The surface we are looking at is mostly helical. One helix presents an exposed tyrosine among charged and small polar side chains, and beside it lies the end of the chain, rich in glutamate. It belongs to the F pilus extension/retraction protein trbI from Legionella, possibly just one domain of it, and the binder covering it is an antibody Fv. Every structure and outcome here comes from a computer model, and none has been tested in the lab.

Here is the target: MNKVLSTVLSIGVPLLILQGFNFWLMKPKNIGTVDIVAITSEFVRNEAKNNHSKQEKETAIKSFSYRLEASLNELSRSQSLIILPKEAVIKGGTDYTQTVISMIQKEAES

And here is the starting antibody: VH: EVQLVQSGAEVKKPGESLKISCKGSGYDFTKSIMHWVRQAPGQRLEWMGSIDAEDGETAYNQKFKDRFVFSLDTSVSTAYLQISSLKAEDTAVYYCARKDSDYRLYWGQGTTVTVSS VL: DIQMTQSPSSVSASVGDRVTITCSASQGIDFRLNWYQQKPGKAPKLLIYHASLLQSGVPSRFSGSGSGTDFTLTISSLQPEDFATYYCQYNSPYDKTFGGGTKLEIK

Predicted complex (target, then binder):
Amino acid sequence: MNKVLSTVLSIGVPLLILQGFNFWLMKPKNIGTVDIVAITSEFVRNEAKNNHSKQEKETAIKSFSYRLEASLNELSRSQSLIILPKEAVIKGGTDYTQTVISMIQKEAES
Amino acid sequence: EVQLVQSGAEVKKPGESLKISCKGSGYDFTKSIMHWVRQAPGQRLEWMGSIDAEDGETAYNQKFKDRFVFSLDTSVSTAYLQISSLKAEDTAVYYCARKDSDYRLYWGQGTTVTVSS
Amino acid sequence: DIQMTQSPSSVSASVGDRVTITCSASQGIDFRLNWYQQKPGKAPKLLIYHASLLQSGVPSRFSGSGSGTDFTLTISSLQPEDFATYYCQYNSPYDKTFGGGTKLEIK
Repeated sequence: MNKVLSTVLSIGVPLLILQGFNFWLMKPKNIGTVDIVAITSEFVRNEAKNNHSKQEKETAIKSFSYRLEASLNELSRSQSLIILPKEAVIKGGTDYTQTVISMIQKEAES
Repeated sequence: EVQLVQSGAEVKKPGESLKISCKGSGYDFTKSIMHWVRQAPGQRLEWMGSIDAEDGETAYNQKFKDRFVFSLDTSVSTAYLQISSLKAEDTAVYYCARKDSDYRLYWGQGTTVTVSS
Repeated sequence: DIQMTQSPSSVSASVGDRVTITCSASQGIDFRLNWYQQKPGKAPKLLIYHASLLQSGVPSRFSGSGSGTDFTLTISSLQPEDFATYYCQYNSPYDKTFGGGTKLEIK
């Protein structure tokens, strides 16, 4: 009885701790989706309402692209996400489209 | 039309406290972020942090996470910076500032704070 | 913490000259770099955001370039009203760090 218990504690407990550590190291990132087409379409519609020169339009496009990229990078980092376009996912994943829209809108103000 | 109006200059002794106000007008105060920046004489600008008037969320520069408190009174469209346990090194001009969605930058006139024994 | 190093600390130049000011970050900051102009007794004015994008109302003689760690502000033809101190700024939601400034004097 005591020898069996000692053997279990000497071998079994370390193995369970090692397996728990391996599961912790192997945690998958979550998948999030973003409707890039909807976000981009809204920008294009808003820019079409503006009476901008060619240079002003180029600046607006670059600014939007930087804000979108910065927002997606921050979302991926802060939420530990793999981000996919909405069209690439048939089912599952959390939709972060409104979160990204909010981040883009707030970027200039922050 | 956007205006940020700050409270007047302060002369204080070390260990005292003060509270700077910044009243915003000409925009929706409750949908904006207020930034605080200081500049000591002959020194570079220092971003102290910000407060989001929509939800009261604050972001502090790590240097200013102690002794400095941002607050709001949205009923009078006013942001506050409270400084406690003043030190001589707190001598500076303190600014409130707002950026709009087009990167336009609006500043208060500045509040000069002098801390001397 | 990100450190921002500007050079030169001051420069004297004549009207019509090309002036170049540099800014280096201690770590990569992508394009998260602003340039400001500050005249004595005044609050700073934003010139350039996202390293290279000109703010509305800023003259086209101002331009910004660079990414990562090394950035440049260029004034292509200096005007008398460009006498000021210029600051770069790393700009992120958690850390907004200004450079030491470059004082531009017009001869």

Residues are numbered sequentially along each chain, not by an antibody scheme. I mark the antibody's residues as heavy-chain or light-chain, and I call the best design so far the baseline.

At the start, the light chain covers the helix. Light-chain F31, H50 and L53 gather around the target's Y66, while light-chain Y94 hydrogen-bonds to its E74 and R77. The heavy chain takes the target's tail: heavy-chain I33, H35 and K99 meet target residues A108 to S110, and heavy-chain D52 and E54 form salt bridges with target K106.

Trial 1 makes the edit D102N in heavy-chain CDR-H3, and predicted affinity decreases. Neither the aspartate nor its neutral counterpart holds a steady contact with the target. Elsewhere, light-chain L53 trades target Y66 for T59, but the contacts offer no clear explanation for the loss. The baseline stays.

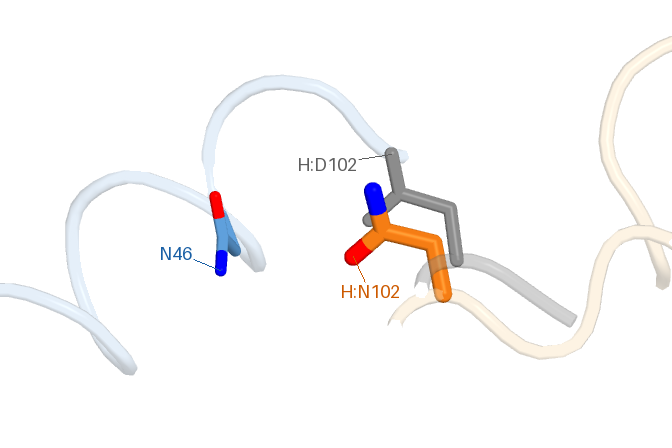
Heavy-chain D102N near target N46, with the old binder laid onto the new pose, the old side chain gray, the new one orange and target residues blue. In every panel, a dashed line is a polar contact in that particular model; the text counts only contacts that most of the models share.

Trial 2 tries heavy-chain Y103D, next door, and it is strongly disfavored by the calculation. The tyrosine lies against target R67 and A108 and hydrogen-bonds to target E107. With aspartate, the model cannot place the antibody reliably. Presumably the ring is useful in this pose, and a short acid cannot fill its place.

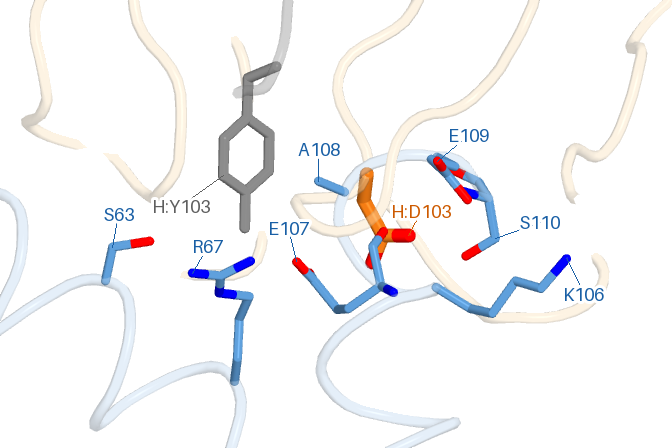
Heavy-chain Y103D laid onto the earlier pose, with target S63, R67 and K106 through S110.

Trial 3 pairs light-chain S52D, in CDR-L2, with light-chain S92Y, in CDR-L3, and the pair is predicted to stabilize the complex. The serine at 52 only grazes target Y66, whereas the aspartate rests against it and makes a hydrogen bond. The serine at 92 has no lasting partner, whereas the tyrosine both packs against target E74 and hydrogen-bonds to it.

The pose moves too. Light-chain R32 gains salt bridges to target E74 and E107, and light-chain F31 reaches target E69, while heavy-chain D52 loses its bridge to target K106 and the heavy chain gives up some hold on the tail. Both new side chains plausibly help by reaching partners that serine cannot, but we cannot divide the credit. Both edits enter the baseline.

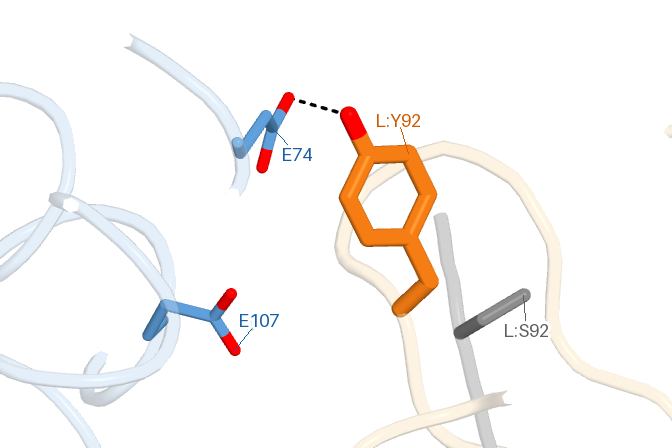
Light-chain S92Y with target E74 and E107.

Trial 4 revisits those positions with light-chain D52I and Y92K, and by the model the antibody is much less likely to bind. No dependable pose emerges. Isoleucine cannot make the aspartate's hydrogen bond to target Y66, and lysine, though opposite in charge to target E74, has no ring to lay against it. Either change could be responsible.

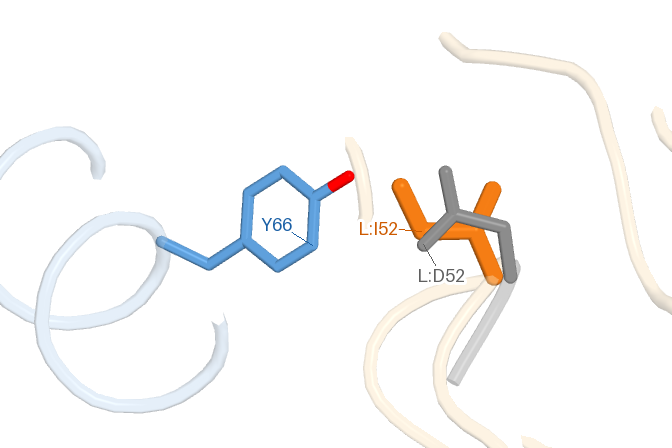
Light-chain D52I laid onto the earlier pose, with target Y66.

Trial 5 brings in light-chain F31D and L53D, and predicted affinity decreases sharply. In the baseline, the phenylalanine in CDR-L1 touches target Y66 and E69, and the leucine in CDR-L2 covers target K62, S63 and Y66. The variant has no settled position on the target. A likely reading is that the area around Y66 needs packing that these small acids cannot supply, and an acid near E69 may also be repelled.

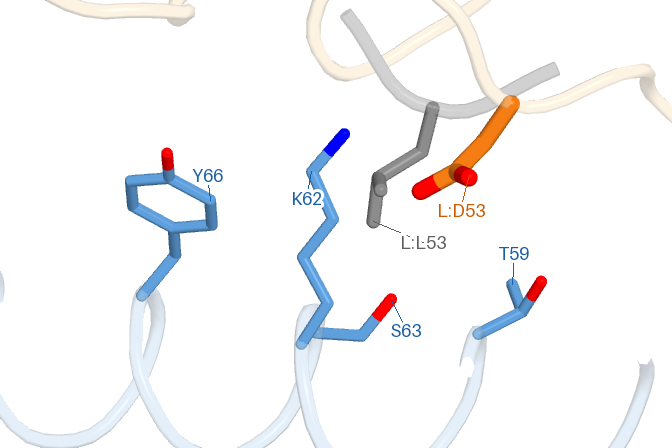
Light-chain L53D with target T59, K62, S63 and Y66.

Trial 6 combines heavy-chain D55T with heavy-chain Y103D, and this design is favored by the calculation. Position 55, in CDR-H2, has no steady target contact before or after. At 103, the tyrosine now only brushes target S63, R67, E107 and A108, and the aspartate replaces that loose contact with a salt bridge to R67. Heavy-chain K99 ends up near the same arginine, like charge beside like, and light-chain F31 leaves target E69.

Why does Y103D fare so differently from trial 2? Probably because the pose has shifted, leaving the ring with little to do and R67 within an acid's reach. D55T comes along with it, though, so the salt bridge cannot take sole credit. We carry both edits forward.

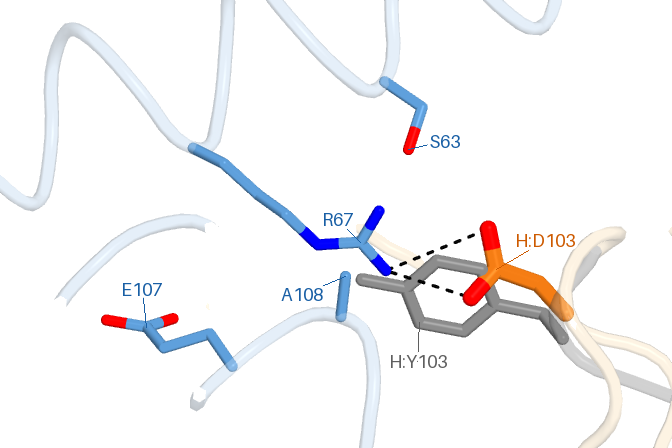
Heavy-chain Y103D with target S63, R67, E107 and A108.

Trial 7 makes heavy-chain K99Q and light-chain Y92N, which together are predicted to destabilize the complex severely. Removing a positive charge beside target R67 might sound helpful, but that lysine also hydrogen-bonds to the backbone of target E107 and A108. Asparagine, meanwhile, is much shorter than the tyrosine that reaches target E74. The model finds no convincing pose, and the two edits share the suspicion.

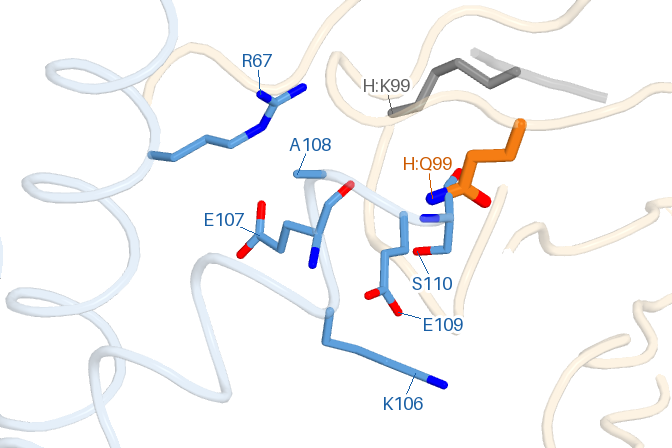
Heavy-chain K99Q laid onto the earlier pose, with target R67 and K106 through S110.

Trial 8 puts phenylalanine at two light-chain positions, L53F and Y92F, and the calculation heavily disfavors the result. Again the pose is uncertain. At 92 the ring survives, but the hydroxyl that can bond to target E74 is gone. At 53 a rigid ring may fit less well than leucine against target K62, S63 and Y66. Even conservative-looking edits can be costly together.

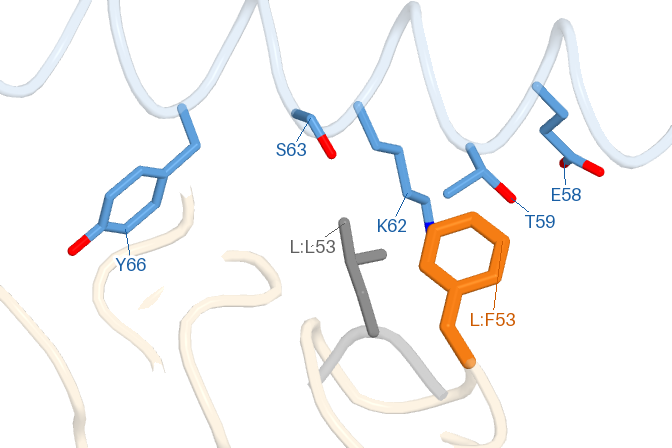
Light-chain L53F with target E58, T59, K62, S63 and Y66.

Trial 9 tests light-chain Y92R alone, and predicted affinity decreases steeply. The arginine does form a salt bridge with target E74, in place of the tyrosine's packing and hydrogen bond. With only one edit, we can say that this bridge is a poor exchange. Perhaps the ring's fit matters more than charge, especially as light-chain R32 already pairs with that glutamate.

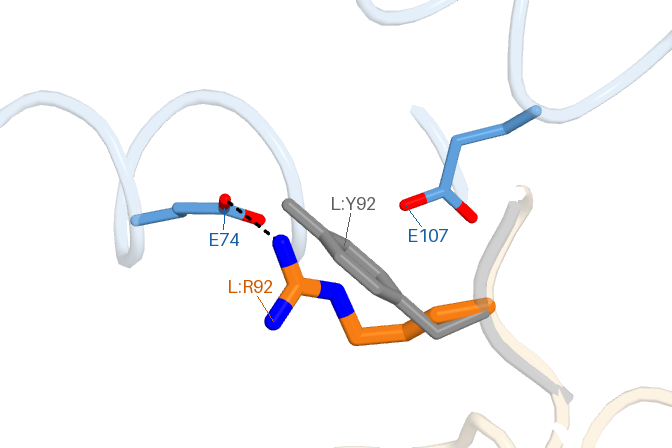
Light-chain Y92R with target E74 and E107.

Trial 10 joins light-chain F31G to light-chain P93L, and the model makes this variant far less likely to bind. Glycine gives up the contact with target Y66. Leucine touches target K106 and E107 just as proline does, though it may leave CDR-L3 less rigid. Heavy-chain K99 and S101 pick up contacts, but heavy-chain I33 loses target E109, heavy-chain D102 loses a hydrogen bond to target H52, and light-chain H50 loses target R67. Uncovering Y66 is a plausible cause, though it is not isolated here.

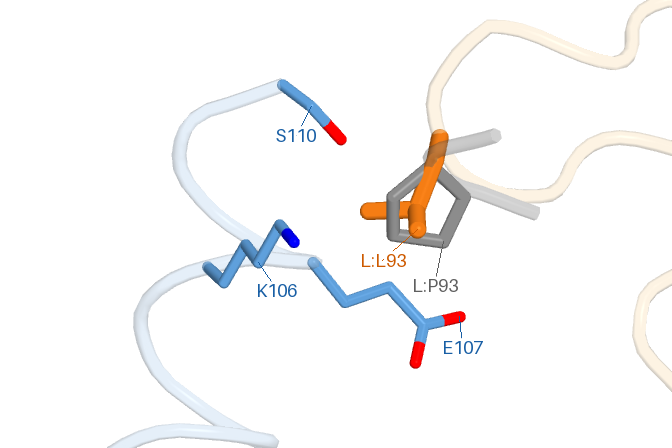
Light-chain P93L with target K106, E107 and S110.

Trial 11 takes heavy-chain I33F with light-chain Y92D, and the predicted destabilization is large. The isoleucine, in CDR-H1, sits against target E109, where a phenylalanine may be too bulky. The aspartate removes the ring at 92 and would put a negative charge near target E74. Those are inferences from the baseline, since the variant yields no trustworthy pose.

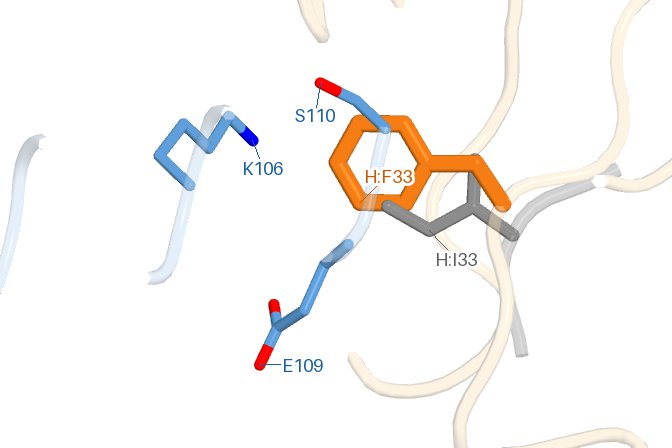
Heavy-chain I33F laid onto the earlier pose, with target K106, E109 and S110.

Trial 12 makes the single edit light-chain F31H, and predicted affinity increases. Histidine packs against target Y66, as phenylalanine does, so the contacts do not explain the gain. A smaller, more polar ring may keep the packing while better suiting the charged surroundings. F31H joins the baseline.

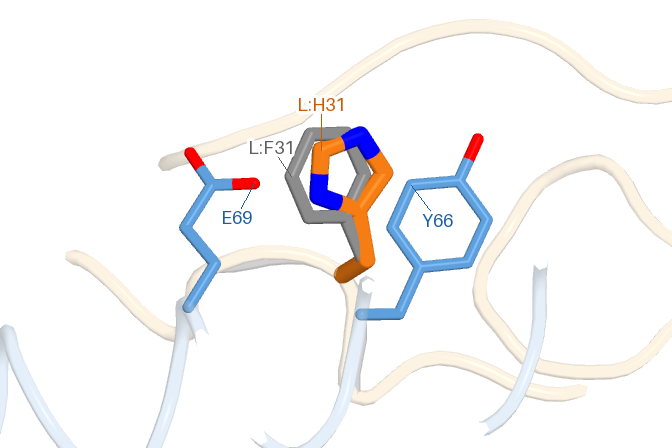
Light-chain F31H with target Y66 and E69.

Trial 13 combines heavy-chain I33S with light-chain P93Y, and it is strongly disfavored in the calculation. Isoleucine packs against target E109 and S110, while serine hardly reaches the tail. Proline lies on target K106 and E107, while tyrosine meets target E74 instead.

The antibody shifts. Heavy-chain R98 gains a salt bridge to target E107, and heavy-chain D102 leaves target H52 for S63 and R67. Heavy-chain K99 moves away from target R67 but loses its bond to the A108 backbone. The new polar contacts apparently do not make up for the lost fit around the tail.

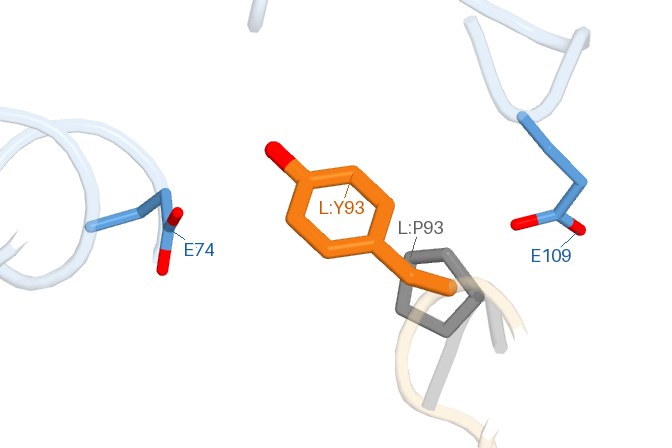
Light-chain P93Y with target E74 and E109, the old binder laid onto the new pose.

Trial 14 pairs heavy-chain D102N with light-chain R32Y, and binding becomes much less likely by the model. The aspartate hydrogen-bonds to target H52. The arginine, despite sitting near target R77, bridges target E74 and E107, linking helix and tail. Tyrosine cannot make those salt bridges, and no reliable pose results. It is tempting to blame R32Y, but D102N is also unfavorable by itself in trial 1.

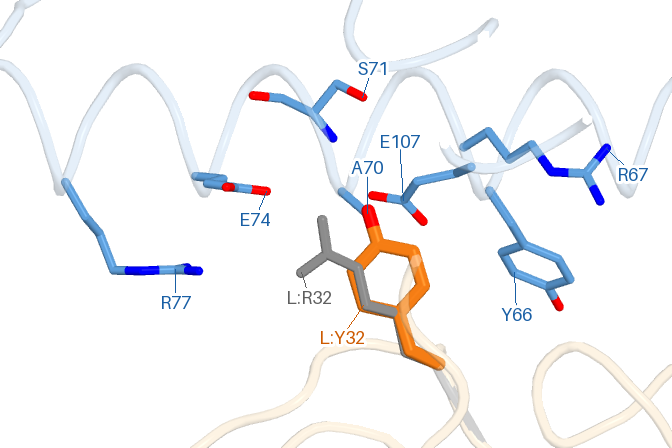
Light-chain R32Y laid onto the earlier pose, with target Y66, R67, A70, S71, E74, R77 and E107.

Trial 15 edits two neighbors, light-chain D30P and H31L, and these are predicted to destabilize the complex greatly. The aspartate touches target A70 and hydrogen-bonds to target N73, and the histidine lies against target Y66. The variant cannot be placed with confidence. Proline lacks the polar side chain and may reshape CDR-L1, while leucine removes the aromatic ring, so either could do the damage.

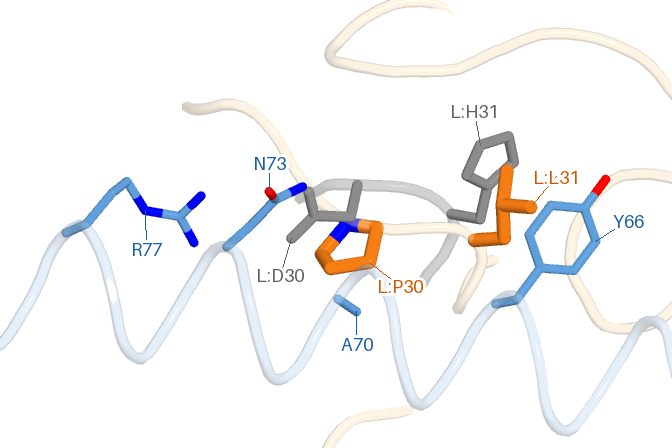
Light-chain D30P and H31L laid onto the earlier pose, with target Y66, A70, N73 and R77.

The best design overall is therefore the one from trial 12. It carries heavy-chain D55T and Y103D with light-chain F31H, S52D and S92Y. The model is confident of its interface and makes it far more likely to bind than the starting antibody.

Here is its sequence: VH: EVQLVQSGAEVKKPGESLKISCKGSGYDFTKSIMHWVRQAPGQRLEWMGSIDAETGETAYNQKFKDRFVFSLDTSVSTAYLQISSLKAEDTAVYYCARKDSDDRLYWGQGTTVTVSS VL: DIQMTQSPSSVSASVGDRVTITCSASQGIDHRLNWYQQKPGKAPKLLIYHADLLQSGVPSRFSGSGSGTDFTLTISSLQPEDFATYYCQYNYPYDKTFGGGTKLEIK

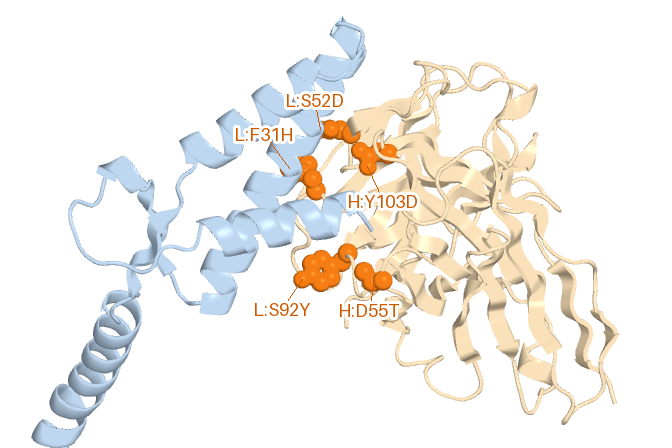
The whole final complex, with the target pale blue, the binder pale orange and the side chains that differ from the start as orange spheres.

So what does this target want? The predictions favor surrounding its Y66 with a ring at light-chain 31, preferably histidine, a hydrogen-bonding aspartate at light-chain 52, and the packing of light-chain H50 and L53. At target E74 they favor tyrosine at light-chain 92, alongside an arginine at light-chain 32 that also reaches target E107. Target R67 suits an aspartate at heavy-chain 103, although the evidence for that comes only in the shifted pose and together with heavy-chain D55T.

Along the target's tail, the favored design keeps compact nonpolar side chains, heavy-chain I33 and light-chain P93, with heavy-chain K99 bonding to the backbone. At the edges, light-chain D30 and heavy-chain D102 supply hydrogen bonds to target N73 and H52. Most of these preferences rest on paired edits, so they are less certain position by position.

The predictions argue against stripping the packing from target Y66, changing the size of the side chains that cradle the tail, or giving up the salt bridges of light-chain R32. Most clearly, they argue against trading the tyrosine at light-chain 92 for a charge, even one that pairs with the target.